# Minibinder design against a Sagittula AIG2-like protein

A proline, set in a loop between a tyrosine and an arginine, marked one edge of the site on the target, a gamma-glutamylcyclotransferase AIG2-like domain-containing protein from Sagittula. Every structure here was predicted, and every binding outcome was computed from those structures rather than measured.

Target sequence: MFFFGYGSLVNAATHAHAPCLPATVRGWRRTWVATPQRPLCYLSVVRDPAGQVEGAIAPVPDGDWAALDLREAAYTRHDATAEVIHDSEAEQIAIYAVPPEHSGVPGQDNPILLSYLDTVIGGFLHLHGRAGAEAFFATTSGWEASVLNDRAAPRYPRSIAPTQEVLDLIDESLSSLGSRIVMAE

Starting binder, 64 residues with three helices: MSDEKLSKEEFEKVVKEYLALLRKFGEKNEAALEEAAEEAEAEYNKGPLTAKQVIYKIAIYFRQ

This is the structural model for those sequences.
């Protein structure tokens, strides 16, 4: 029993799940969403028959779906067994998505945390290489959201300090997208 | 999980147990765990919450 992650799970330093293996899911698209409960964007996925998302799979601890569902209480679990491309022994794979009733269009009031993006891109760079890190930007929608630069005092609870390579890649990619960057107070 | 609004004692127990679950899943940032619990308490003080609502409030703090 495995679950598919498309954000922080890709960075093994943010969690205790092992092994954390590269994988791709078809029929989904990664997107930034605004939620009503916090003034930030959250990373999620939506059904998209033409879409493909690179990420990672990891085993469900003790096969305990109830415990993982509680840890992922802000998300809804979906079966993705037939949709994930992987080289593992996994016979059952699930993906967690923000439910539609909690998903909004990102605006200036729901920025992307730069410390979160640093962490995610560090994970993609390590697990999927530079091409995979670049593909994260190309295969994710919702970049009209502002980006909150909190690097001086990271607000993401699981933040991992970025290397210079991660910093340069993100700065280049956000510049290419024309993203609006706002400094944290 | 119960749909009933929690007493203060029940709220504290739900918070404690949920933070323990997050630590079991590898959450190491104790300052963030404390801050998430304080935000949940602030919300509880505006009006009693169910266990599901408390857990959601803490969970959303760690997901982005």
């Amino acid at each position: 029993m495995f679950f598919f992650g498309y954000g922080s799970l890709v960075n093994a330093a943010t969690h205790a799940h092992a092994p954390c293996l590269p994988a791709t899911v078809r029929g989904w698209r990664r997107t930034w969403v605004a939620t009503p409960q916090r003034p930030l964007c959250y990373l999620s996925v939506v059904r998209d028959p033409a879409g493909q998302v690179e990420g990672a799979i990891a085993p469900v601890p003790d096969g305990d779906w109830a415990a993982l569902d509680l840890r992922e209480a802000a998300y809804t679990r979906h079966d993705a067994t037939a949709e994930v491309i992987h080289d593992s022994e996994a016979e059952q794979i699930a993906i967690y998505a923000v439910p539609p009733e909690h998903s909004g269009v990102p605006g200036q009031d729901n920025p992307i945390l730069l410390s979160y993006l640093d962490t995610v891109i560090g994970g993609f760079l390590h697990l999927h290489g530079r091409a995979g890190a670049e593909a994260f930007f190309a295969t994710t929608s919702g970049w009209e959201a502002s980006v909150l630069n909190d690097r001086a005092a990271p607000r993401y609870p699981r933040s991992i300090a970025p290397t210079q390579e991660v910093l340069d890649l993100i700065d280049e990619s956000l510049s290419s997208l024309g993203s609006r960057i706002v400094m944290a107070e | 999980m119960s749909d009933e609004k929690l007493s203060k004692e029940e709220f504290e127990k739900v918070v404690k147990e949920y933070l323990a679950l997050l630590r079991k899943f590898g959450e190491k940032n104790e300052a963030a765990l404390e801050e998430a619990a304080e935000e949940a308490e602030a919300e509880y003080n505006k009006g009693p919450l169910t266990a599901k609502q408390v857990i959601y409030k803490i969970a959303i703090y760690f997901r982005q």

That proline, the target's Pro157, lay against the binder's Asn29, Ala32, Tyr61 and Phe62. The binder's first helix rested on the target's Ala67, Leu70 and Arg71, and its third helix ran past the target's Gln37, Arg38 and Tyr42. Each step was made on the current lead and compared with it.

Step 1. With N29I, in the loop after the binder's first helix, the design ranked far worse. The asparagine had hydrogen-bonded to the backbone of the target's Pro157, whereas isoleucine, which has no polar side-chain group, leaned on the neighbouring Arg158. A hydrophobic residue probably suited this loop poorly, whether through the lost bond or an altered loop shape. The starting design remained the current lead.

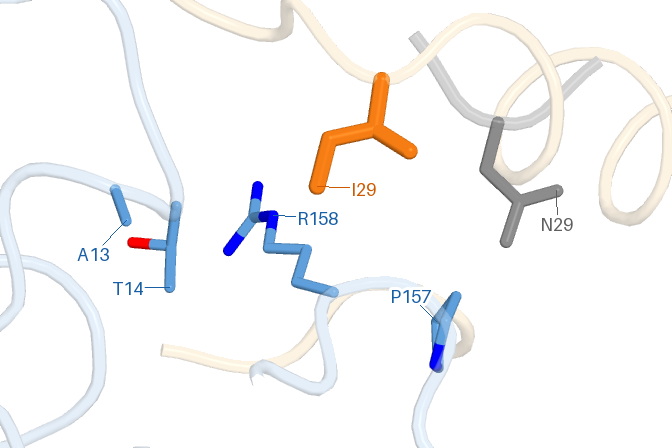
N29I, with the old side chain in gray, the new one in orange, and the target's Ala13, Thr14, Pro157 and Arg158 in blue. Each close-up shows one of several predicted models, with close polar atoms joined by dashes; a bond that most other predictions lack is treated as absent in the text.

Step 2. L21H, in the first helix, raised predicted affinity. Histidine kept the leucine's contacts with the target's Leu70 and Arg71 and also reached Ala67, touching it and hydrogen-bonding to its backbone. The binder's Ile55 met the target's Leu70 as well. The likely advantage was a ring that could both lie against the target helix and offer it a polar nitrogen. This design became the current lead.

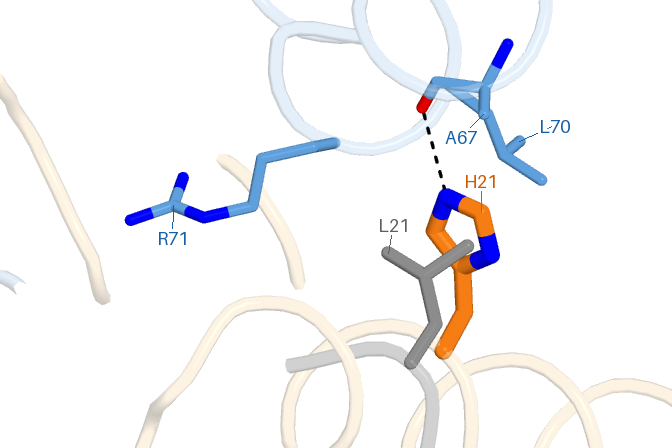
L21H beside the target's Ala67, Leu70 and Arg71.

Step 3. H21M was paired with R63T, in the binder's C-terminal tail, and predicted affinity fell. Methionine still touched the target's Leu70 and Arg71 but let go of Ala67. Threonine kept the backbone hydrogen bonds to the target's Tyr156 and Arg158 and the contact with Tyr42, but no longer packed against Tyr156. Removing a positive charge near the target's Arg38 was apparently not enough to compensate, and the salt bridge from the binder's Glu39 to that arginine also disappeared. The cost could not be divided between the changes, and neither was kept.

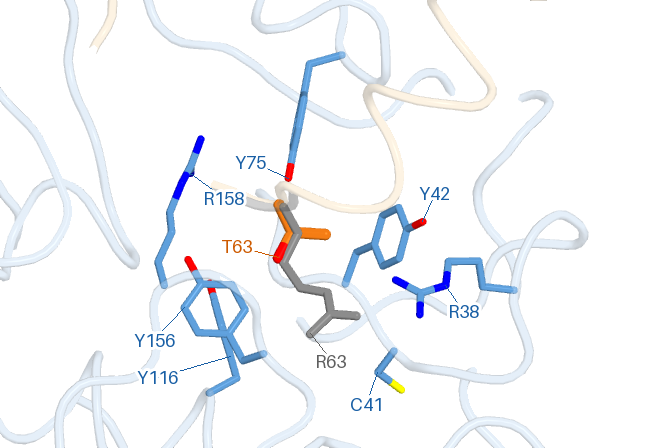
R63T among the target's Arg38, Tyr42, Tyr156 and Arg158.

Step 4. After Y18H in the first helix and F62L in the tail, the modelled interface deteriorated sharply. The binder's Tyr18 had hydrogen-bonded to the backbone of the target's Leu70 and Arg71, while the shorter histidine only touched Leu70. Leucine at binder position 62 kept a backbone hydrogen bond to the target's Arg158 but lost the phenylalanine's contact with Pro157. Either loss, or both, could have been responsible. The pair was dropped.

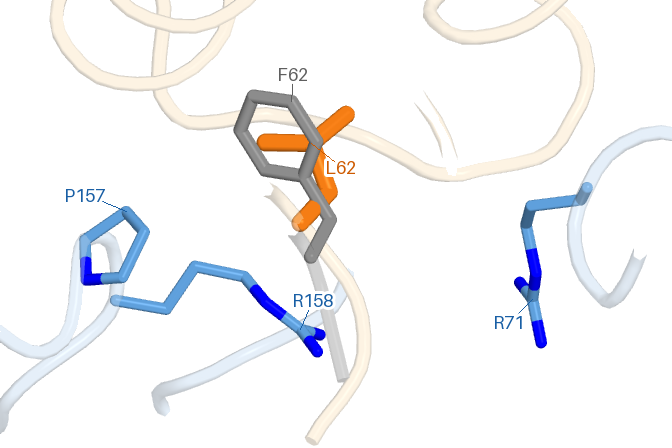
F62L near the target's Arg71, Pro157 and Arg158.

Step 5. The design carrying Y61H, at the end of the third helix, and Q64R, at the C-terminus, ranked better. Histidine gave up the tyrosine's contact with the target's Pro157 but stayed against Arg38 and gained a hydrogen bond to it. Where glutamine had hydrogen-bonded to the target's Glu72, arginine formed a salt bridge. It also hydrogen-bonded to the target's His17, and its backbone engaged Ser8 while holding on to Tyr75 and Tyr116. This richer polar network may have outweighed repulsion from the target's nearby Arg71, although neither change was tested alone. Both joined L21H in the current lead.

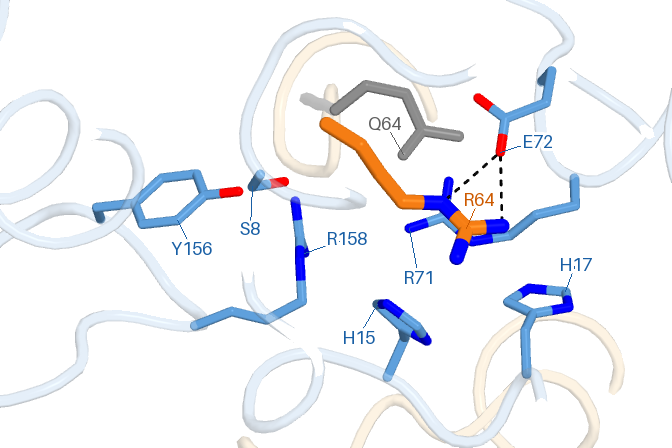
Q64R with the target's Ser8, His17, Arg71 and Glu72.

Step 6. Predicted affinity was far lower with F62E in the tail. The phenylalanine had rested on the target's Pro157, with its backbone hydrogen-bonded to Arg71 and Arg158. Glutamate kept only the bond to Arg158 and formed no salt bridge with either arginine. Aromatic rings pack well against proline, and a negative charge seemed a poor substitute even in these basic surroundings. The binder kept Phe62.

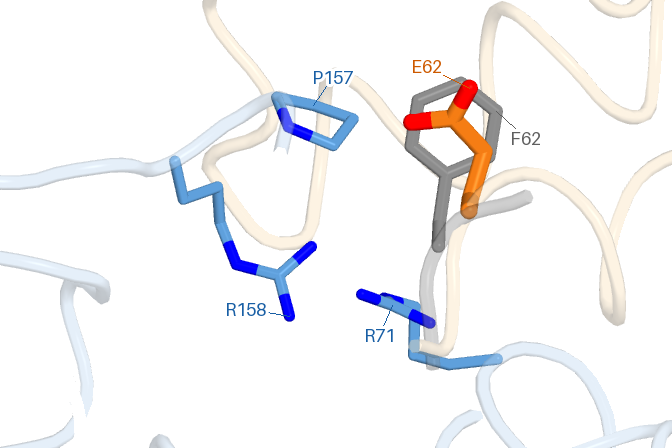
F62E alongside the target's Arg71, Pro157 and Arg158.

Step 7. I60M, in the third helix, ranked worse. Isoleucine had touched the target's Gln37 and Arg38. Methionine added Thr35, Tyr42 and Ala74, along with a backbone hydrogen bond to Tyr42, so the local contacts did not explain the result. Losses elsewhere may have counted: the binder's Phe25 left the target's His17, and the binder's Phe62 lost its backbone bond to the target's Arg71. The change was discarded.

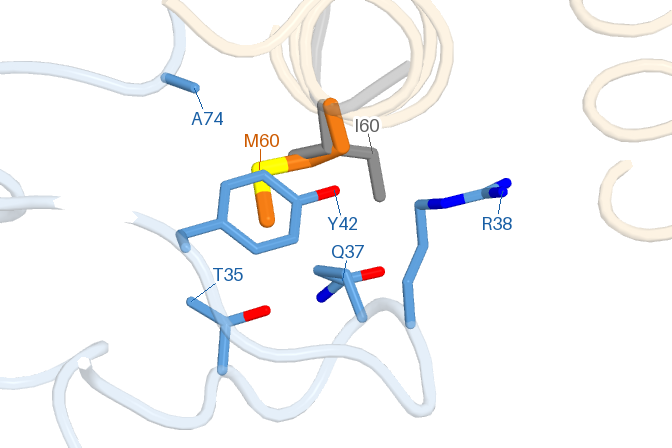
I60M among the target's Thr35, Gln37, Arg38, Tyr42 and Ala74.

Step 8. When H21M was made alone, the modelled interface deteriorated. Methionine touched only the target's Leu70, losing the histidine's contacts with Arg71 and Ala67, including the hydrogen bond. Both leucine and methionine had now ranked below histidine, which suggested that this position benefited from a polar link to the target's backbone as well as packing. His21 stayed in the current lead.

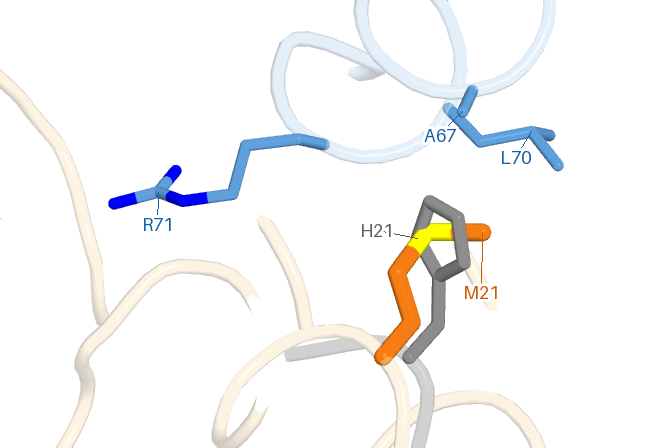
H21M beside the target's Ala67, Leu70 and Arg71.

Step 9. E27Q, in the loop after the first helix, came with R64M, and predicted affinity fell steeply. The binder's Glu27 had formed a salt bridge with the target's Arg158, whereas neutral glutamine only grazed that residue and Pro157. Methionine at the C-terminus settled against the target's Phe3, Glu72, Tyr75 and Tyr96, but gave up the salt bridge to Glu72 and the hydrogen bonds to Ser8, His17 and Tyr75. Lost charge pairing was a plausible cause, with the share of each change unknown. Neither was carried forward.

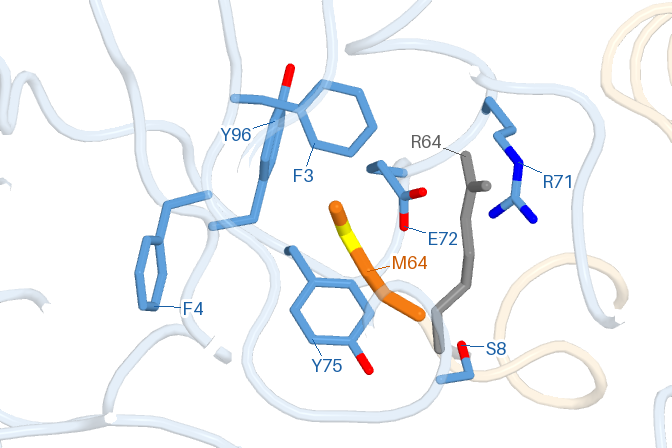
R64M with the target's Phe3, Ser8, Glu72, Tyr75 and Tyr96.

Step 10. N29F made the design rank far worse. The phenylalanine lay against the target's Pro157 and Arg158 but could not make the asparagine's hydrogen bond. The binder's tail also lost backbone hydrogen bonds, from Phe62 to the target's Arg71 and from Arg64 to the target's Ser8. Taken with N29I, this suggested that the loop had little tolerance for hydrophobic bulk at this position. The current lead was unchanged.

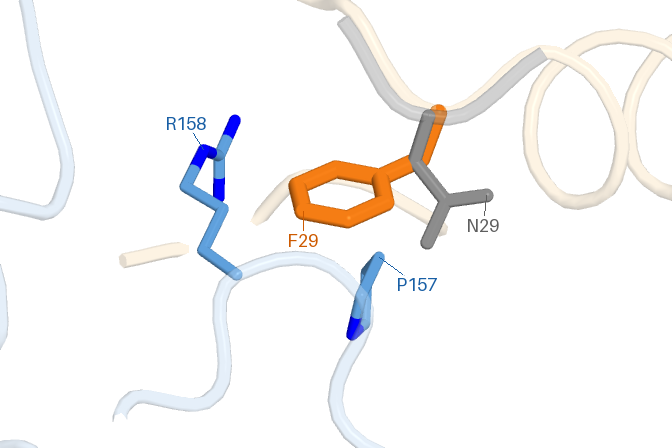
N29F next to the target's Pro157 and Arg158.

Step 11. L22F, in the first helix, left predicted affinity about the same. Leucine and phenylalanine both touched the target's Arg71, and the larger ring found no new partner. The binder's Tyr18 lost its hydrogen bond to the backbone of that arginine without evident cost. The current lead retained Leu22.

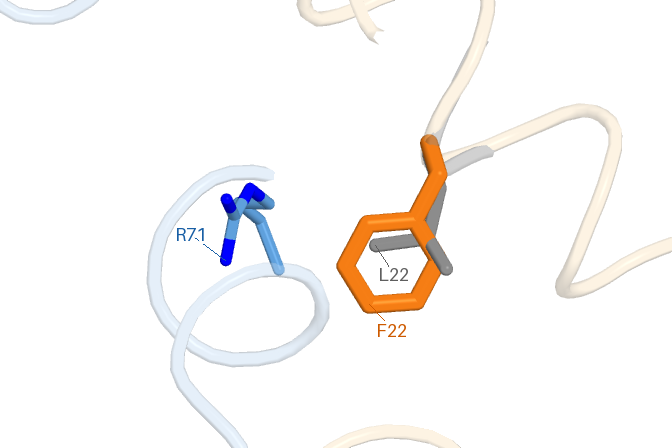
L22F beside the target's Arg71.

Step 12. With H61W and R63Y together, the design ranked about level with the current lead. Tryptophan stayed against the target's Arg38 but lacked the histidine's hydrogen bond. Tyrosine kept the arginine's contact with the target's Tyr42 and exchanged Thr35, Ala74 and Tyr75 for Tyr116 and Tyr156, while its backbone still bonded to Tyr156 and Arg158. Both positions appeared to accept large aromatic residues, though opposing effects could have cancelled. The changes were not adopted.

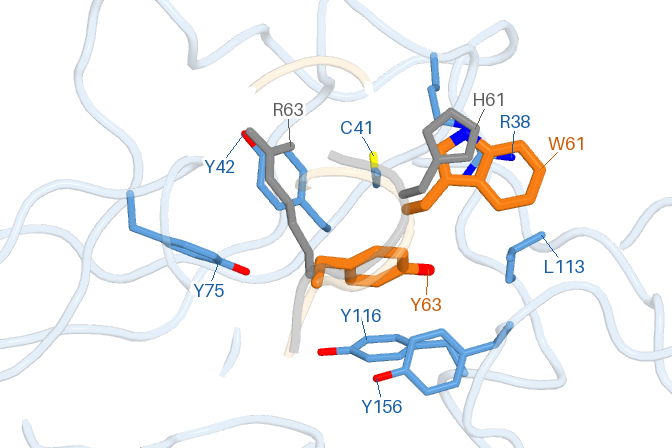
H61W and R63Y among the target's Arg38, Tyr42, Tyr75, Tyr116 and Tyr156.

Step 13. Y56F, in the third helix, made little difference to predicted affinity. Phenylalanine kept the tyrosine's contacts with the target's Ala74 and His102 and added Gln37. The hydroxyl had made no hydrogen bond to the target in the current lead, so the ring probably supplied what mattered. The binder's Tyr56 was left in place.

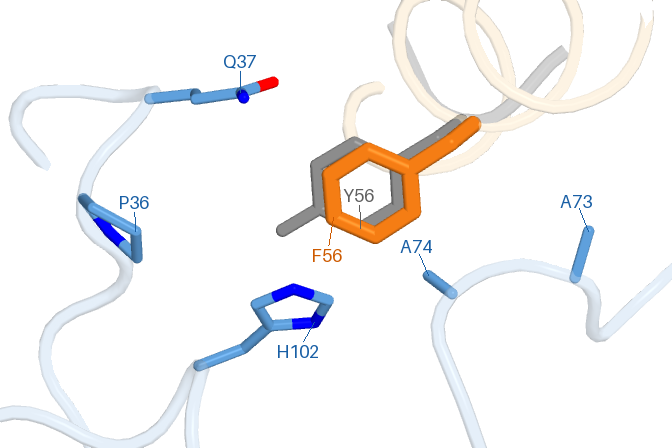
Y56F near the target's Gln37, Ala74 and His102.

Step 14. Predicted affinity was lower after E39W, in the second helix. The glutamate had formed a salt bridge with the target's Arg38, while tryptophan, despite its size, only brushed Gln37. The missing charge pair was the likeliest explanation, although some contacts in the binder's tail were lost too. The current lead kept Glu39.

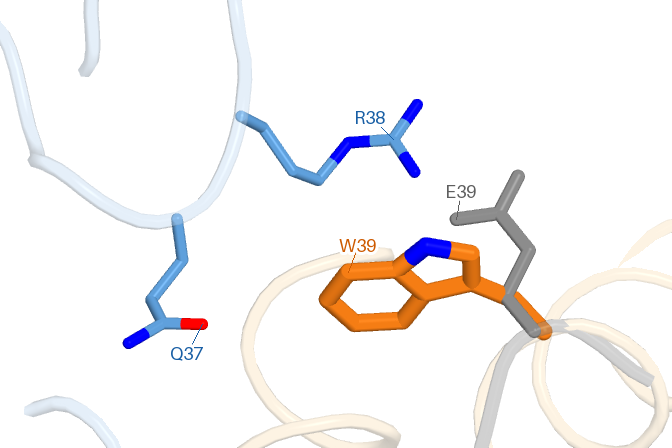
E39W with the target's Gln37 and Arg38.

Step 15. The ranking held roughly steady with A32V, in the second helix. Valine sat against the target's Pro157 as alanine had. The binder's Asn29 lost its hydrogen bond to that proline's backbone, while the binder's Glu27 gained a salt bridge with the target's Arg71. Either gains offset losses, or that hydrogen bond was only part of the reason asparagine had been favored at position 29. The change was not carried forward.

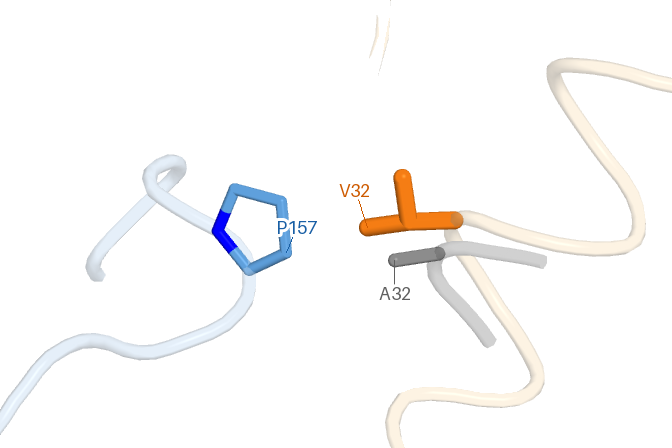
A32V beside the target's Pro157.

The best design was the one from step 5, carrying L21H, Y61H and Q64R. It ranked far better than the starting binder, and its interface was predicted with confidence.

Final binder: MSDEKLSKEEFEKVVKEYLAHLRKFGEKNEAALEEAAEEAEAEYNKGPLTAKQVIYKIAIHFRR

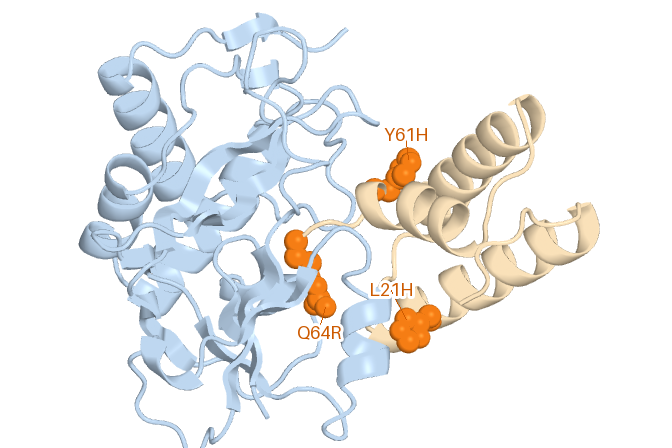
The whole final complex, with the target in pale blue, the binder in pale orange, and the side chains changed by L21H, Y61H and Q64R as orange spheres.

Along the target helix from Ala67 to Arg71, the predictions favored packing combined with hydrogen bonds to the backbone. Histidine at binder position 21 supplied both and outranked leucine and methionine, with the binder's Tyr18 and Phe25 on either side. Around the target's Pro157, they favored a small polar asparagine at binder position 29 and an aromatic ring at 62. Complementary charges also appeared useful: the binder's Glu39 paired with the target's Arg38, the binder's Glu27 with Arg158, and the binder's Arg64 with Glu72, though positions 27 and 64 were only changed in combinations.

Binder positions 22, 32 and 56 tolerated the hydrophobic alternatives tried, and 61 and 63 jointly tolerated large aromatics. The changes to avoid, on these predictions, were hydrophobic bulk at 29, an acid at 62, methionine at 21 or 60, the pairing of Y18H with F62L, and neutral replacements for the salt-bridging residues.